An antibody Fv against a Dielma fastidiosa acetyltransferase

An arginine on a strand distinguished this site on a GNAT family acetyltransferase from Dielma fastidiosa. The starting antibody's CDR-H3 loop engaged it through aromatic packing, backbone hydrogen bonding and charge pairing. All structures here were computer models, and the effects on binding were predicted from their interfaces rather than measured.

Target sequence: MSELIEFKLIDLNSVDYLVEKQLREDLLRKPLGLILSHEDLRYDHLFTHAGAYIQGHLVGCLIWRNVSETCVQIKQVCVHPAYQGRQIGSAMMRFAQQEIAKAGNQEIMLHARINAWSFYQRLGYEFCSDEFKEVGIIHREMRKIL

Starting Fv: VH: EVQLVESGGGLIQPGGSLRLSCVVSGFNIRNYPMSWIRQAPGKGLEWVSVIRPSGSTAYADSVKGRFTISRDSSQNTLYLQMNSLRAEDTAVYYCARNFPELYAWGQGTLVTVSS VL: DIQMTQSPSPLSASVGDRVTITCQASQDIYDVLNWYQQKPGKAPKLLIHDADKLQAGVPSRFSGSGSGTDFTFTISSLQPEDIATYYCQQGGTPRLTFGGGTKVEIK

Folding the sequences together gives this model.
Amino acid sequence: MSELIEFKLIDLNSVDYLVEKQLREDLLRKPLGLILSHEDLRYDHLFTHAGAYIQGHLVGCLIWRNVSETCVQIKQVCVHPAYQGRQIGSAMMRFAQQEIAKAGNQEIMLHARINAWSFYQRLGYEFCSDEFKEVGIIHREMRKIL
Amino acid sequence: EVQLVESGGGLIQPGGSLRLSCVVSGFNIRNYPMSWIRQAPGKGLEWVSVIRPSGSTAYADSVKGRFTISRDSSQNTLYLQMNSLRAEDTAVYYCARNFPELYAWGQGTLVTVSS
Amino acid sequence: DIQMTQSPSPLSASVGDRVTITCQASQDIYDVLNWYQQKPGKAPKLLIHDADKLQAGVPSRFSGSGSGTDFTFTISSLQPEDIATYYCQQGGTPRLTFGGGTKVEIK
Repeated sequence: MSELIEFKLIDLNSVDYLVEKQLREDLLRKPLGLILSHEDLRYDHLFTHAGAYIQGHLVGCLIWRNVSETCVQIKQVCVHPAYQGRQIGSAMMRFAQQEIAKAGNQEIMLHARINAWSFYQRLGYEFCSDEFKEVGIIHREMRKIL
Repeated sequence: EVQLVESGGGLIQPGGSLRLSCVVSGFNIRNYPMSWIRQAPGKGLEWVSVIRPSGSTAYADSVKGRFTISRDSSQNTLYLQMNSLRAEDTAVYYCARNFPELYAWGQGTLVTVSS
Repeated sequence: DIQMTQSPSPLSASVGDRVTITCQASQDIYDVLNWYQQKPGKAPKLLIHDADKLQAGVPSRFSGSGSGTDFTFTISSLQPEDIATYYCQQGGTPRLTFGGGTKVEIK
């Protein structure tokens, strides 16, 4: 049986959502001395969650929400360290972009951490703000027209 | 301009069925959790059901098993199929986008369940 | 389900009075609480979201406060056009719940 990477929406009532939260905490918060807080979680149930799966195991995730009728913010993009370097992040972003476009959206924005700027630039995102801090790290807003 | 327009309400006998529609313009319902909320005459607001962008649904205990929320994304229309109607289901039914910073409500459609 | 207990109901006040309405949740909902105004024959209108954030275009005499389980809605100086029923609503879970409402009347 070949090893396939599957991209799909995460079922928030499943154990996969628990794995998602652990990924987000381990990769996006713990390295900064933080936890995945109630502020991070309070509206999760309203947002769209997508994941990358290998043999039924969640190995990457991202979240999105509409910020206007035609603009979506993608948030909390991460891939498990054991699976980095395999283009999973890029493919997961392309899956999300396709789903977002099918729903009639025209633009995606995100707050990119400084160490991910080139990753998003290769995906066609462009800077649209000066530097700012979020969670103690330098970010810039980036946008892509769909 | 965002508009939500409910229809399909009316007078029905107990045990009957109705389907409510909510035609939406100004946004794509596929992008948001969409809800039905009802208000019995002279009473407060009661959440009935939600359908999420993923297609997952949830229902108030009072309607579970009798009501079904659905959508037709090509027509940008939300539905509520109401079966086995009871007198206590009499209410104005609102279609709503209950979403942070992007709240929107329809004007409602009246359902009366009476012998 | 999270029960929302709203008081008082009803409430009578004079024009110019400070009006206070409270809402208690049966469990911690952080700050995920909204306040709506509803006039007869109309759909509810959102005034305040996330406990204390005023919707655009809503007069500054309306305010909200609280977190956890206890929340307060205030009209600093009641105006004739503020006669309505007010509802709190929690949105911290997929199964939304509303308070029972407070009908505000002029004495």

The prefixes H: and L: mark the binder's heavy and light chains, and unprefixed residues belong to the target. Numbering is sequential along each chain. Each design was made from, and compared with, the best so far, called the baseline.

1. The first design combined H:P33E, H:R97Y, L:D50T and L:T93I. Originally, H:P33 rested on L46, H:R97 formed a salt bridge with E69, L:D50 hydrogen-bonded to Y43, and L:T93 grazed H45. This form was predicted to perform far worse than the baseline. No reliable pose emerged, so the loss of the charge facing E69 was only one possible cause.

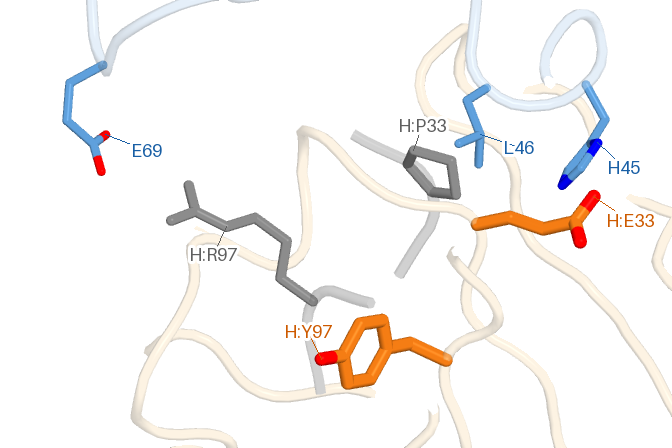
H:P33E and H:R97Y are shown near H45, L46 and E69, with old side chains gray, new ones orange and target residues blue. Dashes in these pictures mark polar contacts in a single prediction; some don't hold up in repeat predictions, and the text doesn't count them.

2. H:R30Y, H:P33W, H:L102N and L:Y30L replaced residues that lay against A103, leaned on L46, skirted N66 through E69 and met H38, respectively. The computed verdict on binding was strongly unfavorable. The complex could not be modelled with confidence, leaving no contacts to explain the result.

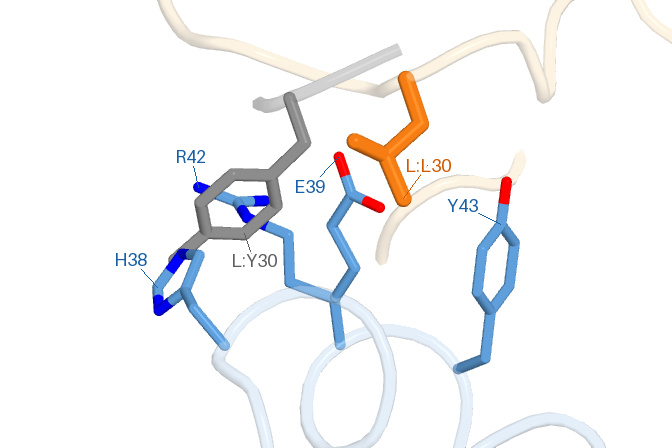
L:Y30L is shown with H38, E39, R42 and Y43.

3. H:R97W, L:Y30W, L:D31Y and L:D50L came together. H:R97 had paired with E69 and L:D31 with R42, while L:Y30 touched H38 and L:D50 bonded to Y43. The swaps sharply reduced predicted affinity. The pose was uncertain, but trading charged side chains for large neutral ones plausibly deprived E69 and R42 of their partners.

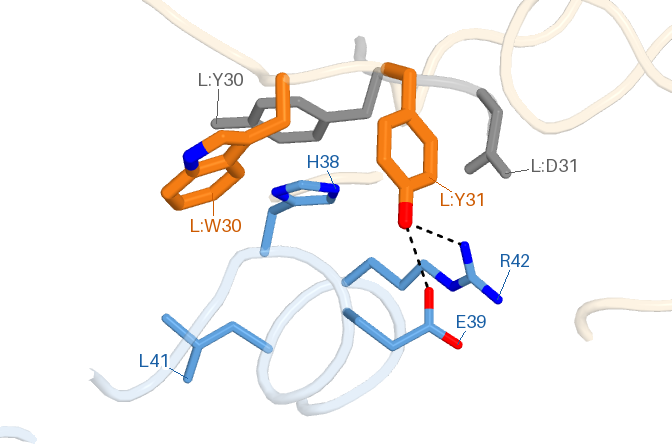
L:D31Y and L:Y30W appear beside H38, E39, L41 and R42.

4. H:P100F and L:Y30N replaced the CDR-H3 proline, which nestled against Y43 and L46 and hydrogen-bonded through its backbone to R65, and the tyrosine on H38. The modelled form performed far worse than the baseline. H:F100 contacted Y43, L46 and R65, but the backbone bond disappeared, as did the salt bridge from H:E101 to R65. L:N30 only brushed H38, E39 and R42. Proline restricts backbone motion and may have held the loop in shape for R65, although the swaps were not separated.

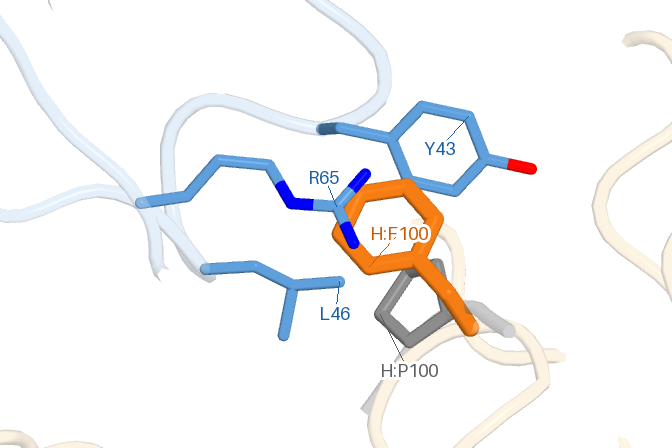
H:P100F is shown among Y43, L46 and R65.

5. H:R52Y and H:S54W altered CDR-H2, where the old residues had only faint contact with H45 and L9, respectively. The predicted effect on binding was highly unfavorable. H:Y52 stayed at the margin of H45 and L46, while H:W54 spread across H45 through T48. These added contacts did not explain the decline.

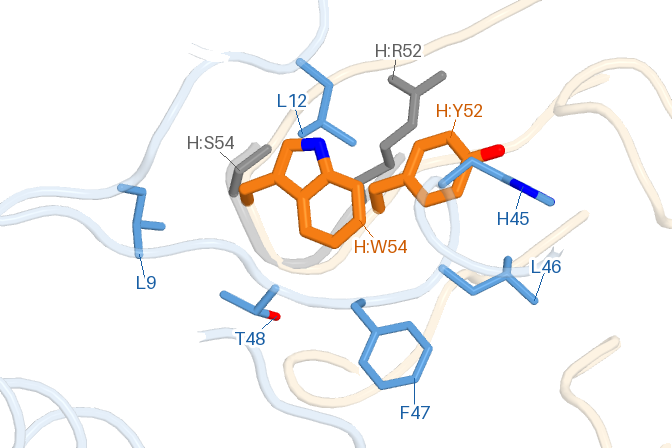
H:S54W and H:R52Y are drawn with L9, L12 and H45 through T48.

6. This design carried H:N28W, H:N31T, H:F99L and L:D31Y. Both asparagines had hydrogen-bonded to the A103 backbone, with H:N31 also engaging N66 and N105. H:F99 had lain against L46, F47 and R65, and L:D31 had paired with R42. The swaps greatly lowered expected affinity. No dependable pose was found, and the loss of either polar partners or aromatic packing could have contributed.

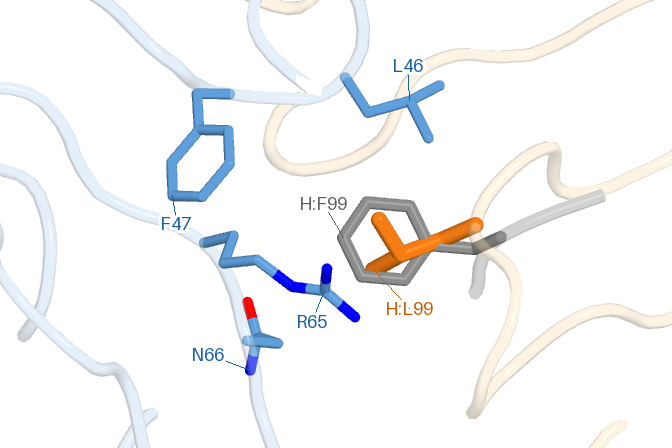
H:F99L appears with L46, F47, R65 and N66.

7. H:Y32F and L:Y30F each removed a hydroxyl group. H:Y32 had rested on N66 and hydrogen-bonded to the S68 backbone, and L:Y30 had rested on H38. This form was predicted to perform better than the baseline, and both swaps were carried forward. The rings kept their packing partners, the S68 bond vanished, and framework residue H:V2 gained contact with E69. The hydroxyls thus seemed dispensable, though neither swap could be credited alone.

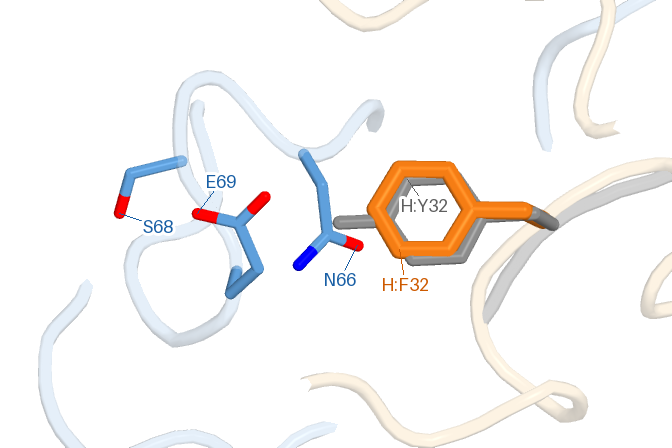
H:Y32F is shown beside N66, S68 and E69.

8. H:N28K, H:F32L, L:G92S and L:P94S followed. H:N28 had bonded to the A103 backbone, H:F32 had covered N66, L:G92 had grazed R42 and H45, and L:P94 had sat against H45. The computed call was strongly unfavorable. H:L32 still met N66 and L:S92 remained peripheral, but H:K28 and L:S94 scarcely reached their partners. H:N31 shifted its packing from N66 to A103, and H:R30 lost both A103 and a salt bridge it had made with E99 in the baseline. A loosening of CDR-H1 was a plausible contributor.

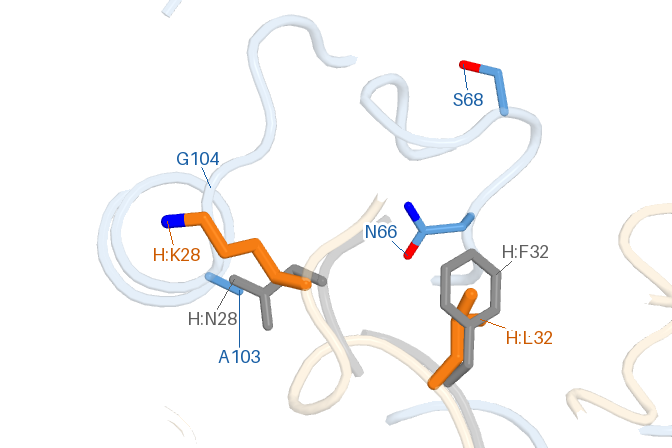
H:F32L and H:N28K are drawn near N66, S68, A103 and G104.

9. H:P53L and L:G91L replaced a proline that skimmed T48 and a glycine whose backbone hydrogen-bonded to H45. The swaps were about neutral for predicted affinity and were not kept. H:L53 only brushed L46 and T48, while L:L91 preserved the H45 bond. Apparently both leucines fitted without adding useful packing.

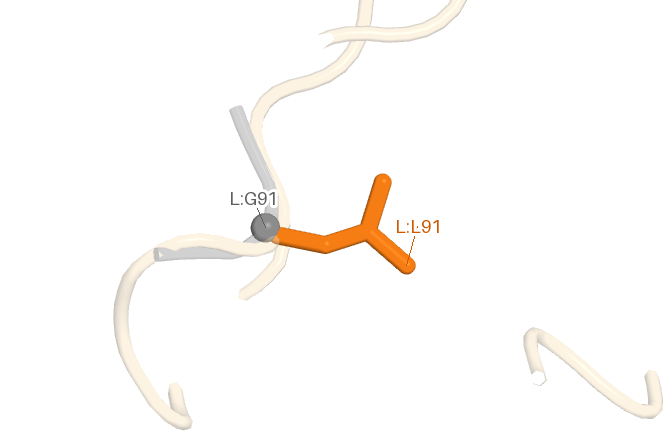
L:G91L is shown with no target residue close enough to be drawn.

10. H:P100W and L:F30R changed the proline that engaged Y43, L46 and R65, and the ring on H38. In the prediction, this form fell far below the baseline. H:W100 extended to F47 but lacked the backbone bond to R65, and L:R30 lay against E39 instead of H38. H:F99 lost F47, H:N31 lost N105, and H:R30 lost E99. As in design 4, bulk seemed a poor exchange for proline's geometry, though L:30 had again changed too.

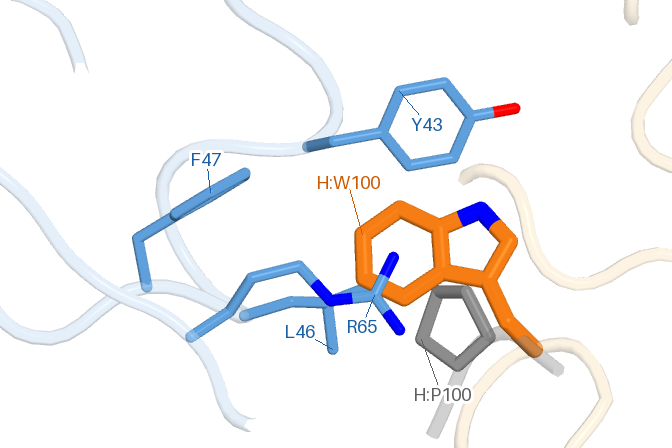
H:P100W appears among Y43, L46, F47 and R65.

11. H:R30K, H:R97K, H:N98Y and L:D31S were combined. H:R30 had engaged E99 and A103, H:R97 had paired with E69, H:N98 had grazed L46, and L:D31 had paired with R42. The modelled effect on binding was very unfavorable. H:K97 kept its salt bridge and H:Y98 settled on L46, but H:K30 made no stable contact and L:S31 offered R42 only a hydrogen bond. Weaker charge pairing at R42 may have been part of the cost.

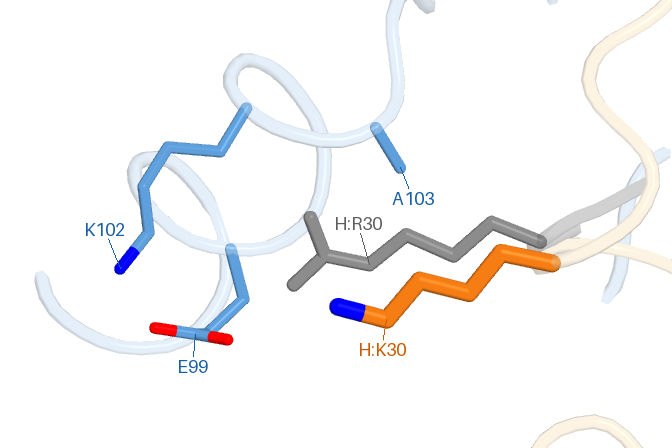
H:R30K is shown with E99, K102 and A103.

12. H:F27W, H:P33S, H:P100K and L:F30Y replaced the ring on E69, the proline on L46, the proline bonded to R65 and the ring on H38. The swaps cut predicted affinity severely. The pose shifted: H:W27 kept E69, but H:S33 hardly reached L46 and L:Y30 had no steady partner. H:K100 lay against Y43, L46 and R65 without the backbone bond, while H:F99 lost F47 and H:R30 lost E99. Removing the prolines may have relaxed the loops around L46.

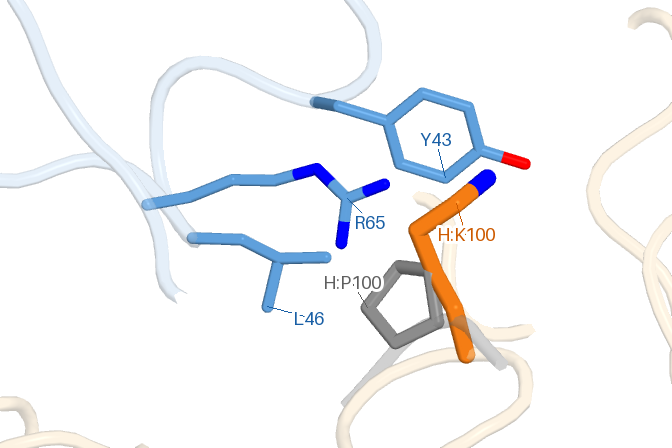
H:P100K is drawn beside Y43, L46 and R65.

13. This design introduced H:F27Y, H:R30Y, H:R97N and L:P94H. H:F27 and H:R97 had shared E69, H:R30 had met E99 and A103, and L:P94 had leaned on H45. It was predicted to perform much worse than the baseline. Its placement on the target was unresolved, so the missing charge opposite E69 remained a conjectural cause.

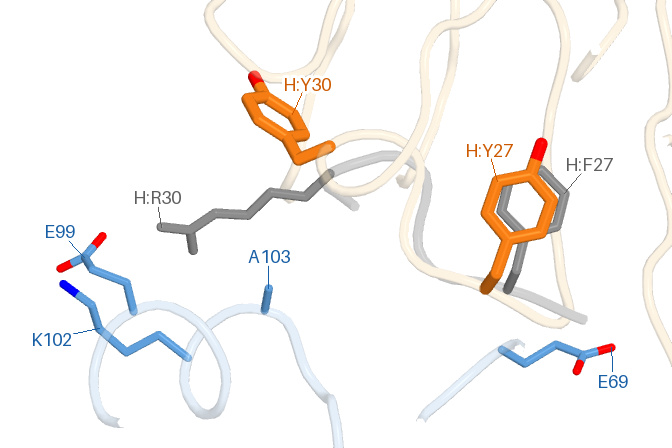
H:R30Y and H:F27Y appear with E69, E99, K102 and A103.

14. H:F32G, H:R52K, L:F30V and L:D50R were made together. In the baseline, H:F32 covered N66, H:R52 hydrogen-bonded to the H45 backbone, L:F30 touched H38, and L:D50 bonded to Y43. The computed verdict was heavily unfavorable. H:G32 lost steady contact and H:K52 merely skimmed L12 and N13, whereas L:V30 met H38, E39 and R42, and L:R50 still bonded to Y43. Contacts formed elsewhere with A103, T48 and R42, but H:F99 left F47 and H:P100 left Y43. Peripheral gains apparently could not offset the central losses.

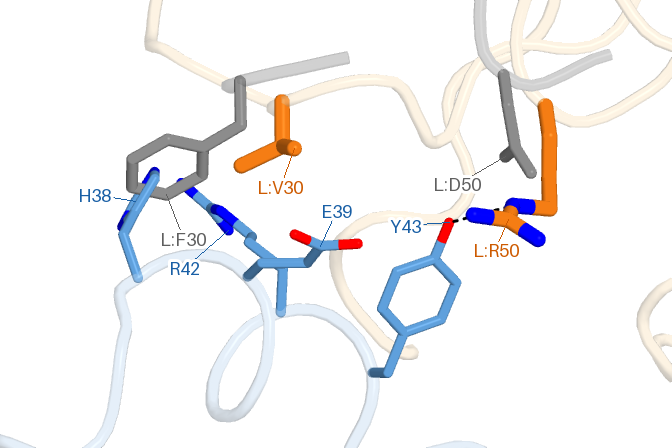
L:F30V and L:D50R are shown near H38, E39, R42 and Y43.

15. H:R30V and H:R52L were joined by H:P53L and L:G91L. H:R30 had engaged E99 and A103, H:R52 and L:G91 had hydrogen-bonded with H45, and H:P53 had skimmed T48. The swaps enhanced predicted affinity, and all four entered the baseline. H:V30 kept A103 without the E99 salt bridge, H:L52 only grazed H45 and L46, and L:L91 retained its backbone bond. H:L53 now pressed against F47 and T48, and L:D50 gained a salt bridge with R42. Since H:P53L and L:G91L had been neutral in design 9, one or both arginine swaps probably mattered, perhaps by letting H:L53 settle onto nonpolar surface.

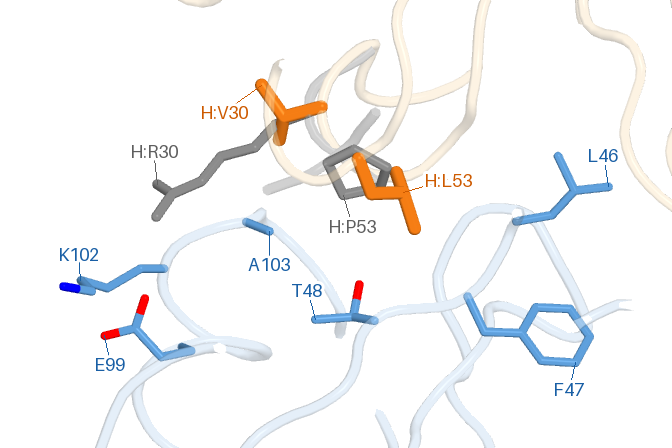
H:R30V and H:P53L are drawn with L46, F47, T48, E99, K102 and A103.

16. H:V30W, H:L52Y, L:T93L and L:P94Q replaced the valine on A103, the leucine and threonine at the fringe of H45, and the proline against H45. The modelled form performed far worse than the baseline. H:Y52 gained packing with H45 and L46, but H:W30 found no stable partner, and L:L93 and L:Q94 made only glancing contact. L:D50 lost its R42 salt bridge and its Y43 packing, suggesting that the light chain sat less snugly on the helix.

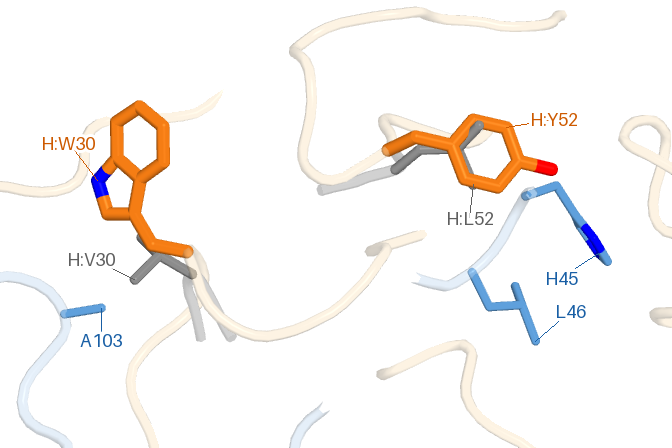
H:L52Y and H:V30W appear beside H45, L46 and A103.

Design 15 was the best overall and was predicted to bind far better than the starting Fv. It carried H:Y32F and L:Y30F from design 7, together with H:R30V, H:R52L, H:P53L and L:G91L.

Final Fv: VH: EVQLVESGGGLIQPGGSLRLSCVVSGFNIVNFPMSWIRQAPGKGLEWVSVILLSGSTAYADSVKGRFTISRDSSQNTLYLQMNSLRAEDTAVYYCARNFPELYAWGQGTLVTVSS VL: DIQMTQSPSPLSASVGDRVTITCQASQDIFDVLNWYQQKPGKAPKLLIHDADKLQAGVPSRFSGSGSGTDFTFTISSLQPEDIATYYCQQLGTPRLTFGGGTKVEIK

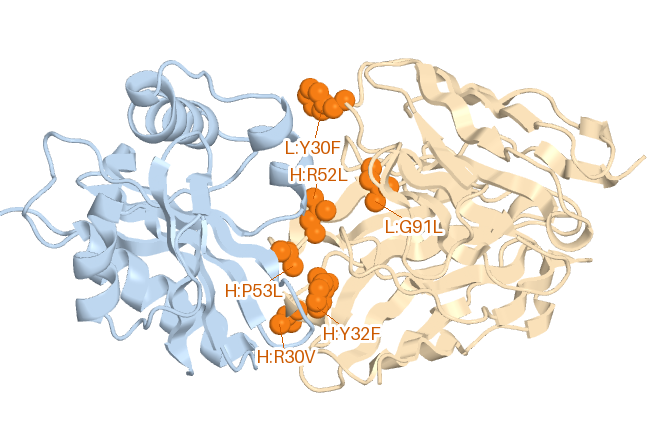
The whole final complex is shown with the target pale blue, the binder pale orange and the side chains that differ from the start as orange spheres.

The predictions favored a compact center over Y43, L46, F47 and R65, with prolines at H:33 and H:100, an aromatic ring at H:99 and an acid at H:101. Complementary charges flanked it, arginine at H:97 facing E69 and aspartates at L:31 and L:50 facing R42. Asparagines at H:28 and H:31 bonded to the A103 backbone, while proline at L:94 and the backbone of L:91 held H45. Gains came with modest nonpolar groups, favored in combination: phenylalanines at H:32 and L:30, then valine at H:30 with leucines at H:52, H:53 and L:91.

The predictions disfavored designs that replaced the prolines at H:33, H:100 or L:94, altered the charged partners of E69 and R42, or put large aromatics at H:30 or in CDR-H2. Because swaps always came in groups, these were patterns rather than verdicts on single residues. On the whole, the models preferred added packing only where the central contacts stayed intact.